The site on the delta subunit of Campylobacter F0F1 ATP synthase posed a mixed chemical problem. Its helices and loops presented aliphatic and aromatic side chains alongside a lysine, an aspartate and exposed backbone, so a nanobody had to cover a greasy surface while accommodating polar groups.

Target sequence: MENIIARRYAKAIASRADINDFYQNLCILNSAFVLPKFKNIIESNEIKKERKMEFLDSFFDIKNSSFQNFLRLLIENSRLECIPQIVKELERQKDIKKKRF

Starting nanobody: QVQLVESGGGLVQAGGSLRLSCAASGRTSSINSVGWFRQAPGKEREFVAAILLRLDTLYYADSVKGRFTISRDNAKNTVYLQMNSLKPEDTAVYYCAAQVRFSLQVENEGNYDYWGQGTQVTVSS

A model of the two together, with the target as the first chain:
Amino acid sequence: MENIIARRYAKAIASRADINDFYQNLCILNSAFVLPKFKNIIESNEIKKERKMEFLDSFFDIKNSSFQNFLRLLIENSRLECIPQIVKELERQKDIKKKRF
Amino acid sequence: QVQLVESGGGLVQAGGSLRLSCAASGRTSSINSVGWFRQAPGKEREFVAAILLRLDTLYYADSVKGRFTISRDNAKNTVYLQMNSLKPEDTAVYYCAAQVRFSLQVENEGNYDYWGQGTQVTVSS
Repeated sequence: MENIIARRYAKAIASRADINDFYQNLCILNSAFVLPKFKNIIESNEIKKERKMEFLDSFFDIKNSSFQNFLRLLIENSRLECIPQIVKELERQKDIKKKRF
Repeated sequence: QVQLVESGGGLVQAGGSLRLSCAASGRTSSINSVGWFRQAPGKEREFVAAILLRLDTLYYADSVKGRFTISRDNAKNTVYLQMNSLKPEDTAVYYCAAQVRFSLQVENEGNYDYWGQGTQVTVSS
């Protein structure tokens, strides 16, 4: 289930001209998933969606409105926990492109 | 566009204490972490301590654990390094550094985007 959902998000990102910016930003957030405090905030049903958005947005100095809209989509669909698998899917797709030779 | 100014360095006898301050100005909301590094004459700069500001997660080099404490005051945009039980081996120029791109590799000085000018700490026997 999570793999299918993550692949759908990765496919939507892969069609974008700014895919590298999305990938870099997702990697930043993905790296924080090893911290229990980060996971507790992401997975809490008691934290308002607006608060989750503010928290995640604070990780970035240069704001990217398209990426912010993507985070809002993940928050609205309760899919923030998919970020690690989305990163894996984007990396898999990059590896396929390298092997195209 | 972040500026960092260290203060609180000086001369202290072994066993004594000092508190270093790292005052941040400019676009301080972009800072994800603050680290302290030190460099003794003729040696490579080494990691001392760091704080992940978003999560209040603290890191210490093994050589300073139990003696140094990193803390912050958000209202003042200032990070502190409380140094207790100082040893002559702690003599160095101490630098604070700020990381705008989040990373758990807090000991890697290459991940820090802004650096202060440094403050001298000298611990005499």

Structures and binding changes alike were computed, with a predicted interface score standing in for laboratory measurement. Residues were numbered sequentially along each chain, not by an antibody convention.

In the starting model, the binder's CDR1 loop met target D61 through R27 and S30, and the backbone of target F59 through N32. In CDR2, R54 lay against target S58 and F59, while L55 sat among target L35, K37, F38 and F55. In CDR3, R101, F102 and L104 together covered target I28, A32, L35 and F59. Each design was made from, and compared with, the best one so far, called the parent sequence.

## Design 1: T57E and E107A

With T57E in CDR2 and E107A in CDR3, the design was superior by the score and became the parent sequence. Binder T57 had made no steady contact, whereas E57 lay against target L35 and K37. The longer side chain plausibly helped by reaching this surface and bringing negative charge near the lysine. Position 107 stayed out of contact, although its contribution could not be separated.

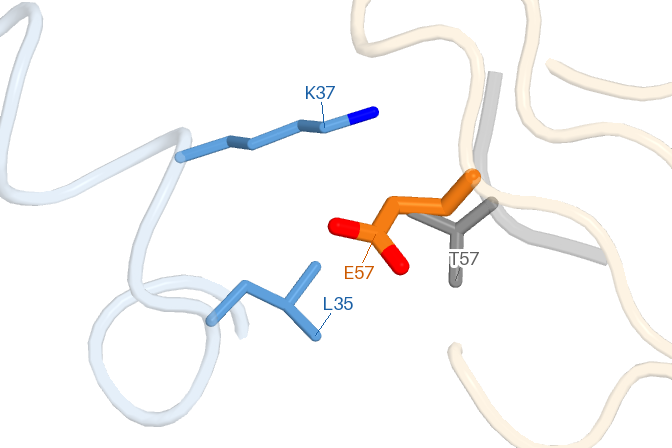
Binder T57E beside target L35 and K37, with the old side chain gray, the new one orange and target residues blue. Only one of the repeated predictions is pictured each time, with dashes for its possible hydrogen bonds; the description keeps to bonds found in a majority of the models.

## Design 2: E57D and A107G

The pair E57D and A107G was inferior by the score and was dropped. Binder D57, one methylene shorter, traded packing against target L35 and K37 for a salt bridge with K37, and binder F102 lost contact with target I28. Neither residue at 107 engaged the target, but glycine may have loosened CDR3, so the aspartate was not necessarily responsible.

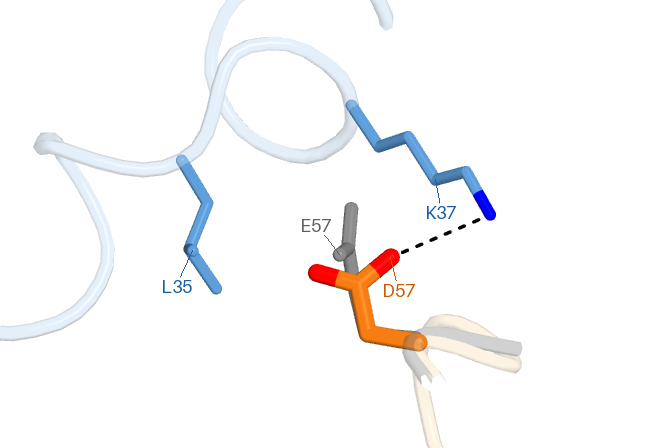
Binder E57D with target L35 and K37.

## Design 3: L58P and N111L

Introducing L58P in CDR2 and N111L in CDR3 gave a design superior by the score, and both mutations were carried forward. Neither position touched the target steadily before or after, so the contacts did not explain the gain. Proline restricts the backbone and might have steadied CDR2.

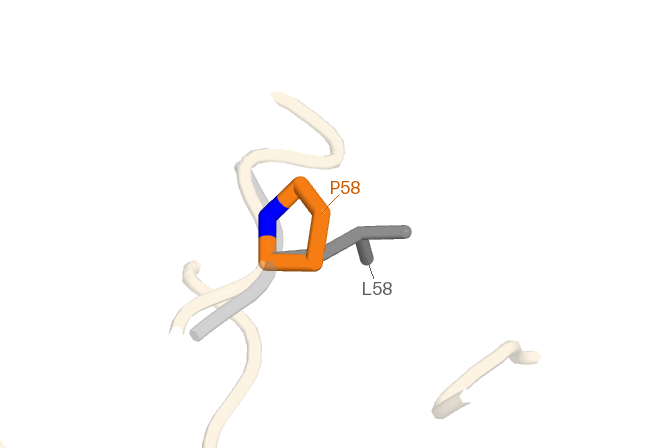
Binder L58P, with no target residue close enough to be drawn.

## Design 4: R54Q and D56E

The CDR2 mutations R54Q and D56E proved inferior by the score and were not kept. Binder R54 had hydrogen-bonded to the backbone of target S58 and rested on S58 and F59, but Q54 retained only the packing against S58. Binder E56 preserved the backbone hydrogen bond to target K37, while binder L55 lost its own. The contacts pointed toward the shorter side chain at 54, without isolating it.

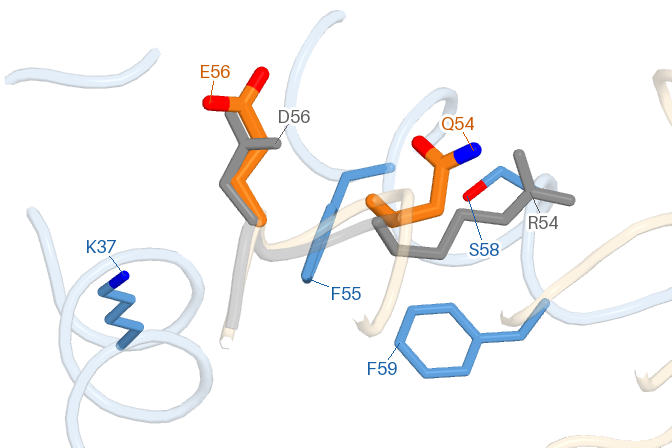
Binder R54Q and D56E with target K37, F55, S58 and F59.

## Design 5: E57T and L111N

Restoring two starting residues, through E57T and L111N, was inferior by the score, and the parent sequence stood. In that parent, binder E57 both packed against target K37 and formed a salt bridge with it, whereas T57 only grazed the lysine. Binder R101 also lost target I28, and position 111 remained out of contact. Poorer engagement of K37 was a plausible cause, though either reversion could have mattered.

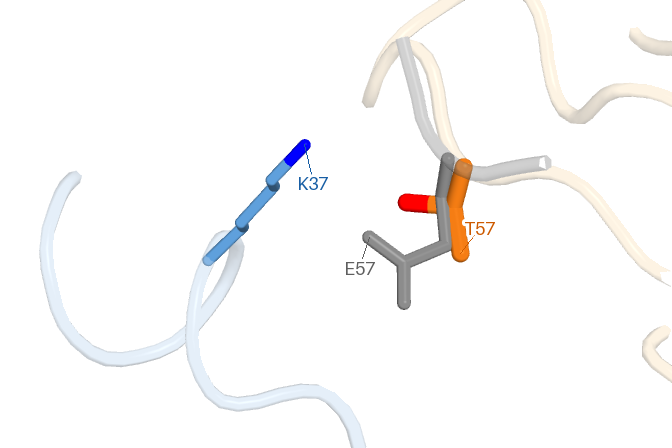
Binder E57T with target K37.

## Design 6: V34T and E57D

Combining V34T in CDR1 with E57D left the score about level, and neither mutation was adopted. Binder position 34 had no steady contact in either form. D57 kept both the packing and the salt bridge with target K37, although binder L55 slipped away from target L35. Aspartate thus appeared tolerable here, which cast suspicion on the glycine in design 2.

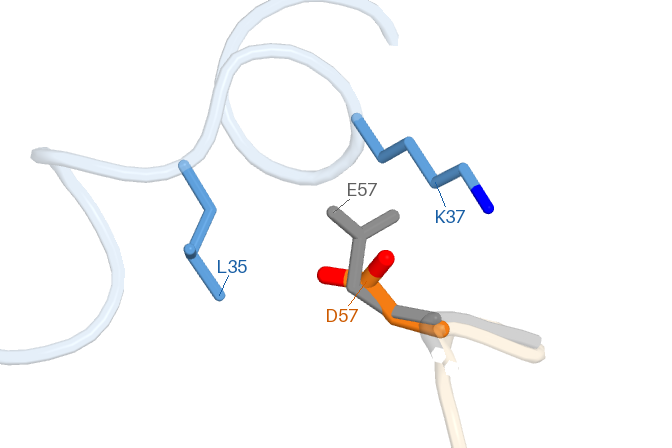
Binder E57D beside target L35 and K37.

## Design 7: R54V

On its own, R54V was far inferior by the score and was discarded. Valine still touched target S58 and F59, but its short, nonpolar side chain could not replace arginine's hydrogen bond to the S58 backbone. Losses spread across all three binder loops: the hydrogen bonds from N32 to target F59 and from L55 to target K37 disappeared, as did R101's contact with target I28. Arginine therefore seemed to help position the wider interface.

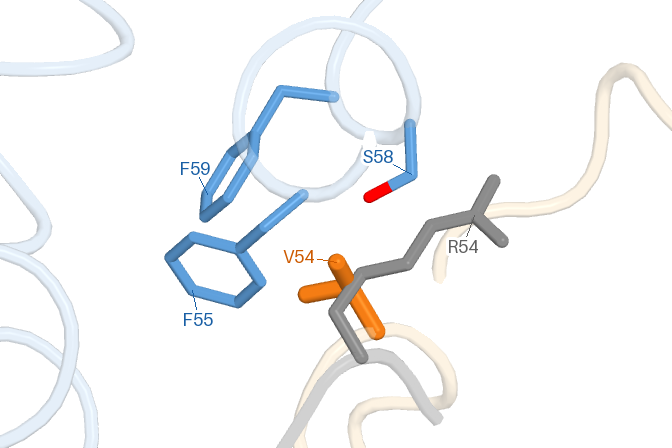
Binder R54V with target F55, S58 and F59.

## Design 8: L55W and V100K

The design carrying L55W in CDR2 and V100K in CDR3 was far inferior by the score and was set aside. Binder L55 had nestled among target L35, K37, F38 and F55, and binder V100 had touched target D61. The mutant could not be placed reliably on the target, leaving its contacts unknown. Tryptophan may have been too bulky for the leucine's pocket, but the lysine could also have disturbed CDR3.

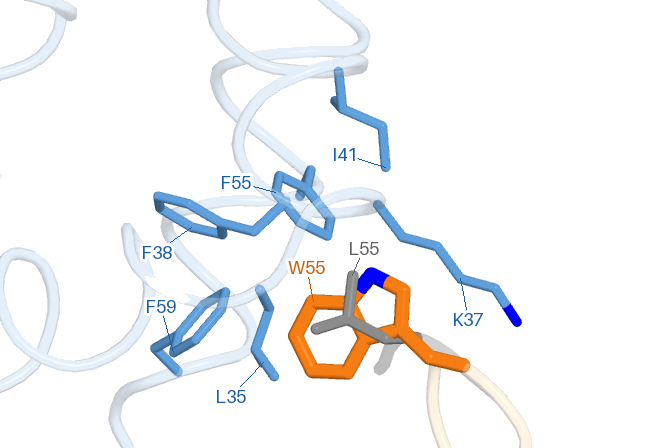
Binder L55W with target L35, K37, F38, I41, F55 and F59.

## Design 9: D56Y

D56Y alone was inferior by the score, so the aspartate stayed. Both residues made a backbone hydrogen bond to target K37, and the contacts offered no explanation. A small acidic side chain may simply have suited this part of CDR2, near the lysine, better than a large aromatic one.

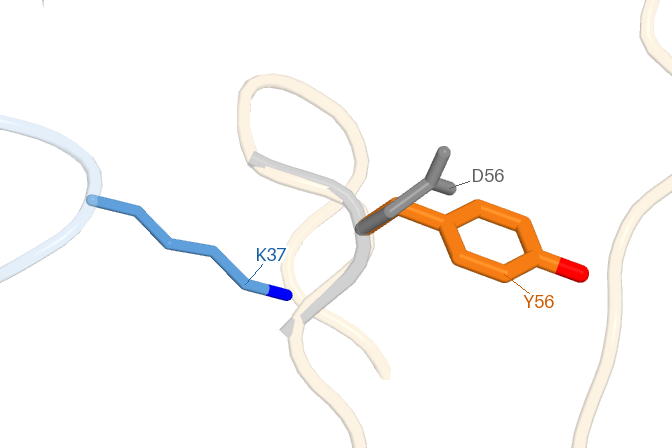
Binder D56Y with target K37.

## Design 10: N32Q

The single CDR1 mutation N32Q was superior by the score and entered the parent sequence. Asparagine had hydrogen-bonded to the backbone of target F59. Glutamine bonded instead to the backbone of target S58 and also lay against F59. Its extra methylene apparently let one side chain satisfy a polar backbone group while covering hydrophobic surface.

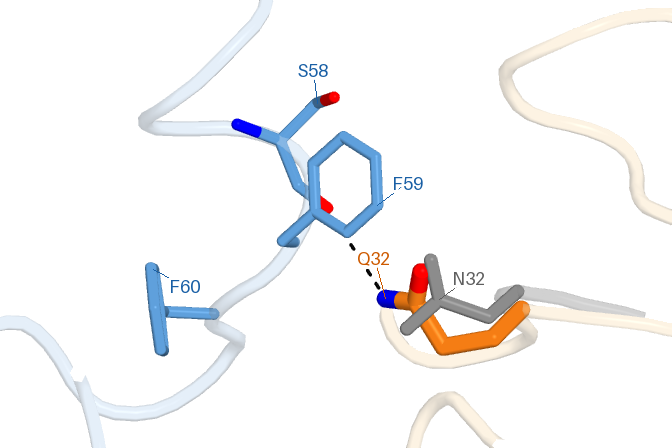
Binder N32Q with target S58, F59 and F60.

## Design 11: Q32N and E57I

Together, Q32N and E57I were roughly equivalent to the parent sequence by the score and were not retained. Binder N32 returned to the backbone of target F59 and gave up glutamine's packing. I57 made no salt bridge but touched target L35 and K37, while binder L55 lost target L35 and binder D56 lost its bond to K37. Since asparagine had been the poorer residue at 32, isoleucine may have compensated, suggesting that charge at 57 was not essential.

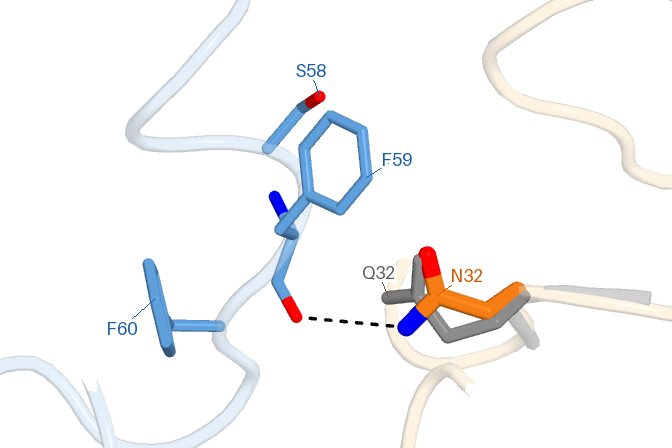
Binder Q32N with target S58, F59 and F60.

## Design 12: L55F and L104N

Pairing L55F with L104N produced a design far inferior by the score, and both leucines stayed. The new phenylalanine kept leucine's packing partners and added target F59, but lost the backbone hydrogen bond to target K37, as did binder D56. In CDR3, N104 touched target V34 instead of L35, and F102 exchanged target I28 for L35. A larger ring and a polar replacement for leucine may together have shifted the fit on this hydrophobic patch.

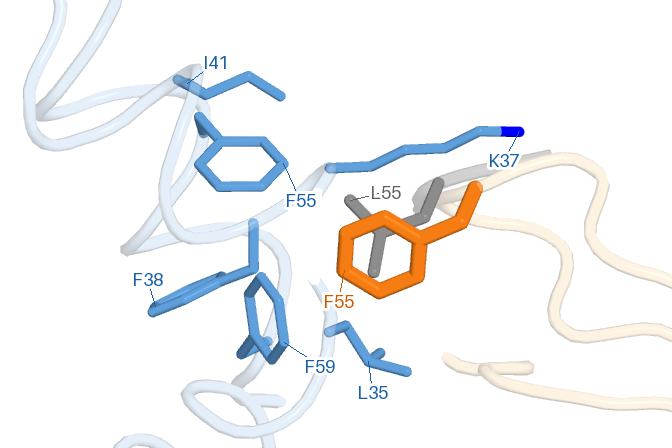
Binder L55F with target L35, K37, F38, I41, F55 and F59.

## Design 13: L55F and L104M

When L55F was accompanied by L104M, the result was inferior by the score and was also dropped. Binder M104 held target L35 and added V34. The phenylalanine again reached target F59, this time keeping its backbone bond to K37, although binder D56 still lost its own. This design differed from the previous one only at 104, so its smaller penalty favored methionine over asparagine, probably because a nonpolar chain could cover target L35.

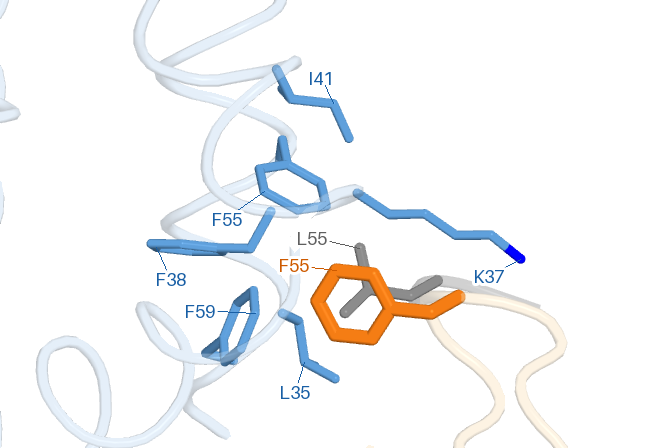
Binder L55F among target L35, K37, F38, I41, F55 and F59.

## Design 14: R54N and F102Y

R54N with F102Y was far inferior by the score, leaving the parent sequence unchanged. Binder N54 touched target F59 and hydrogen-bonded to S58, but lacked arginine's bond to that residue's backbone and its packing there. Y102 kept phenylalanine's contacts with target I28, A32 and F59, while binder L55 lost target L35. Losing arginine was a likely cause given design 7, though a hydroxyl on this nonpolar surface might also have been costly.

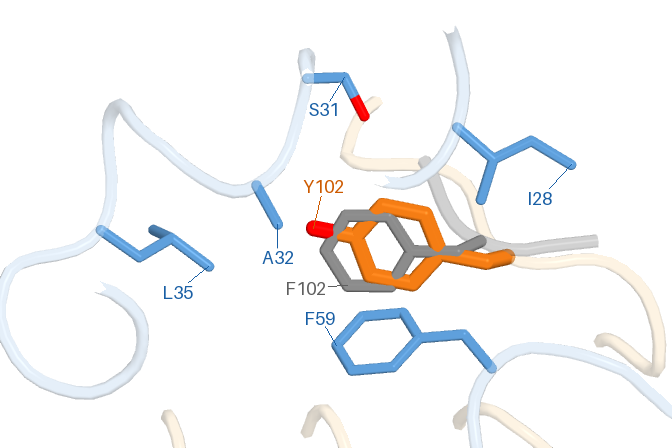
Binder F102Y with target I28, S31, A32, L35 and F59.

## Design 15: F102M

The lone CDR3 mutation F102M was far inferior by the score and was rejected. Phenylalanine had spanned target I28, A32 and F59, whereas methionine reached only F59. Hydrophobicity alone thus seemed insufficient, and a broad, rigid ring probably bridged these helical residues better than a flexible chain.

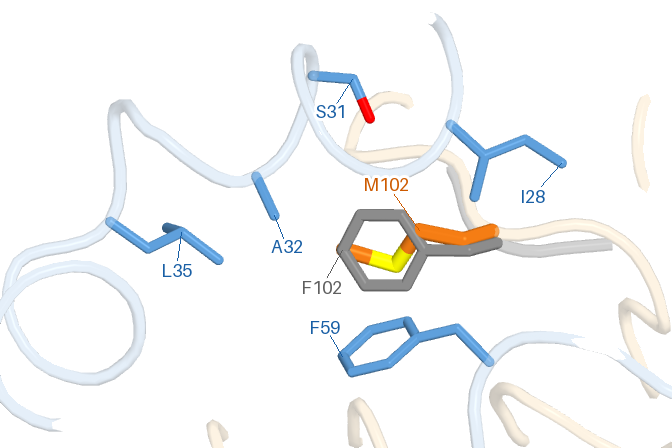
Binder F102M with target I28, S31, A32, L35 and F59.

## Design 16: S29D and L52V

With S29D in CDR1 and L52V in CDR2, the design was inferior by the score and was not carried forward. Binder S29 had brushed target D61, and binder L52 had brushed target L35. Both contacts vanished, although binder R54 gained a hydrogen bond to target S58. Repulsion between the two aspartates or reduced bulk at 52 could have accounted for the decline.

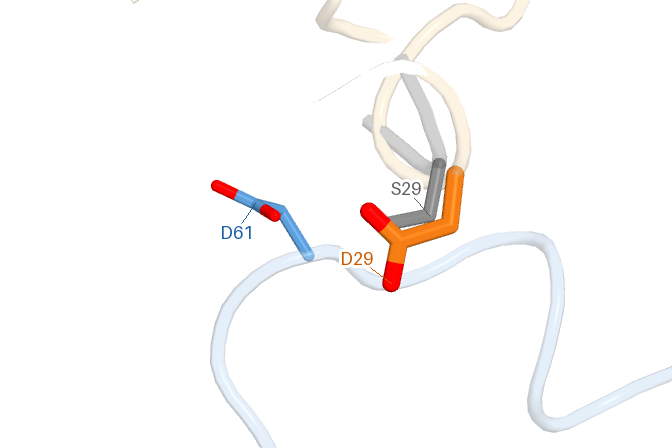
Binder S29D with target D61.

## Design 17: Q32V and R54S

The combination of Q32V and R54S was far inferior by the score, and the parent sequence was retained. Both new side chains still touched target F59, but both hydrogen bonds to the backbone of target S58 were gone, along with the packing on S58. Binder L55 also lost target L35. The shorter residues apparently could not reach the backbone, and covering F59 did not make up for it.

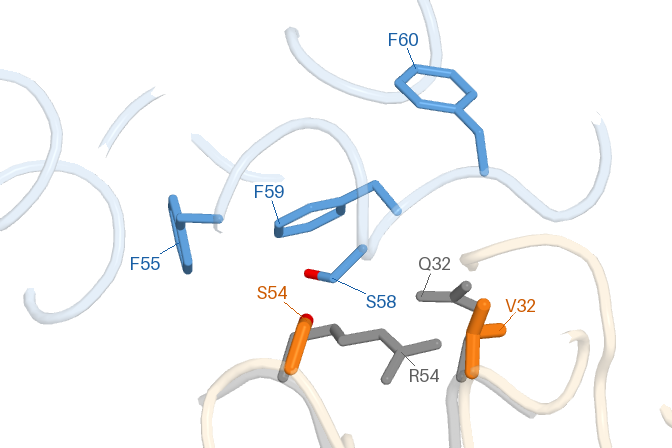
Binder R54S and Q32V with target F55, S58, F59 and F60.

## The final design and the target's preferences

Design 10 was the best overall, carrying N32Q, T57E, L58P, E107A and N111L. It was far superior to the starting nanobody by the score, and its interface was predicted with confidence.

Final sequence: QVQLVESGGGLVQAGGSLRLSCAASGRTSSIQSVGWFRQAPGKEREFVAAILLRLDEPYYADSVKGRFTISRDNAKNTVYLQMNSLKPEDTAVYYCAAQVRFSLQVANEGLYDYWGQGTQVTVSS

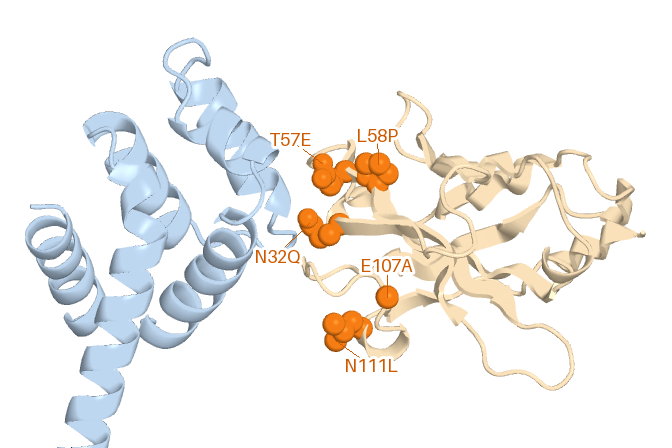
The whole final complex, with the target pale blue, the binder pale orange and side chains that differ from the start as orange spheres.

The predictions favored a closely fitted hydrophobic center: binder F102 across target I28, A32 and F59, binder L55 among target L35, K37, F38 and F55, and binder L104 on target L35. Beside it, they favored long polar side chains, binder Q32 and R54, that hydrogen-bonded to the backbone of target S58 while covering F59. Near target K37, they preferred aspartate at binder position 56 and a residue at 57 able to engage the lysine. Glutamate filled that role, with aspartate and isoleucine tolerated in some pairings.

For predicted binding, the clearest things to avoid were shortening binder R54, replacing the ring of F102 with a flexible chain and putting tyrosine at 56. Aromatic residues at binder position 55 and asparagine at 104 were also disfavored, although these were tested only in combination with another mutation.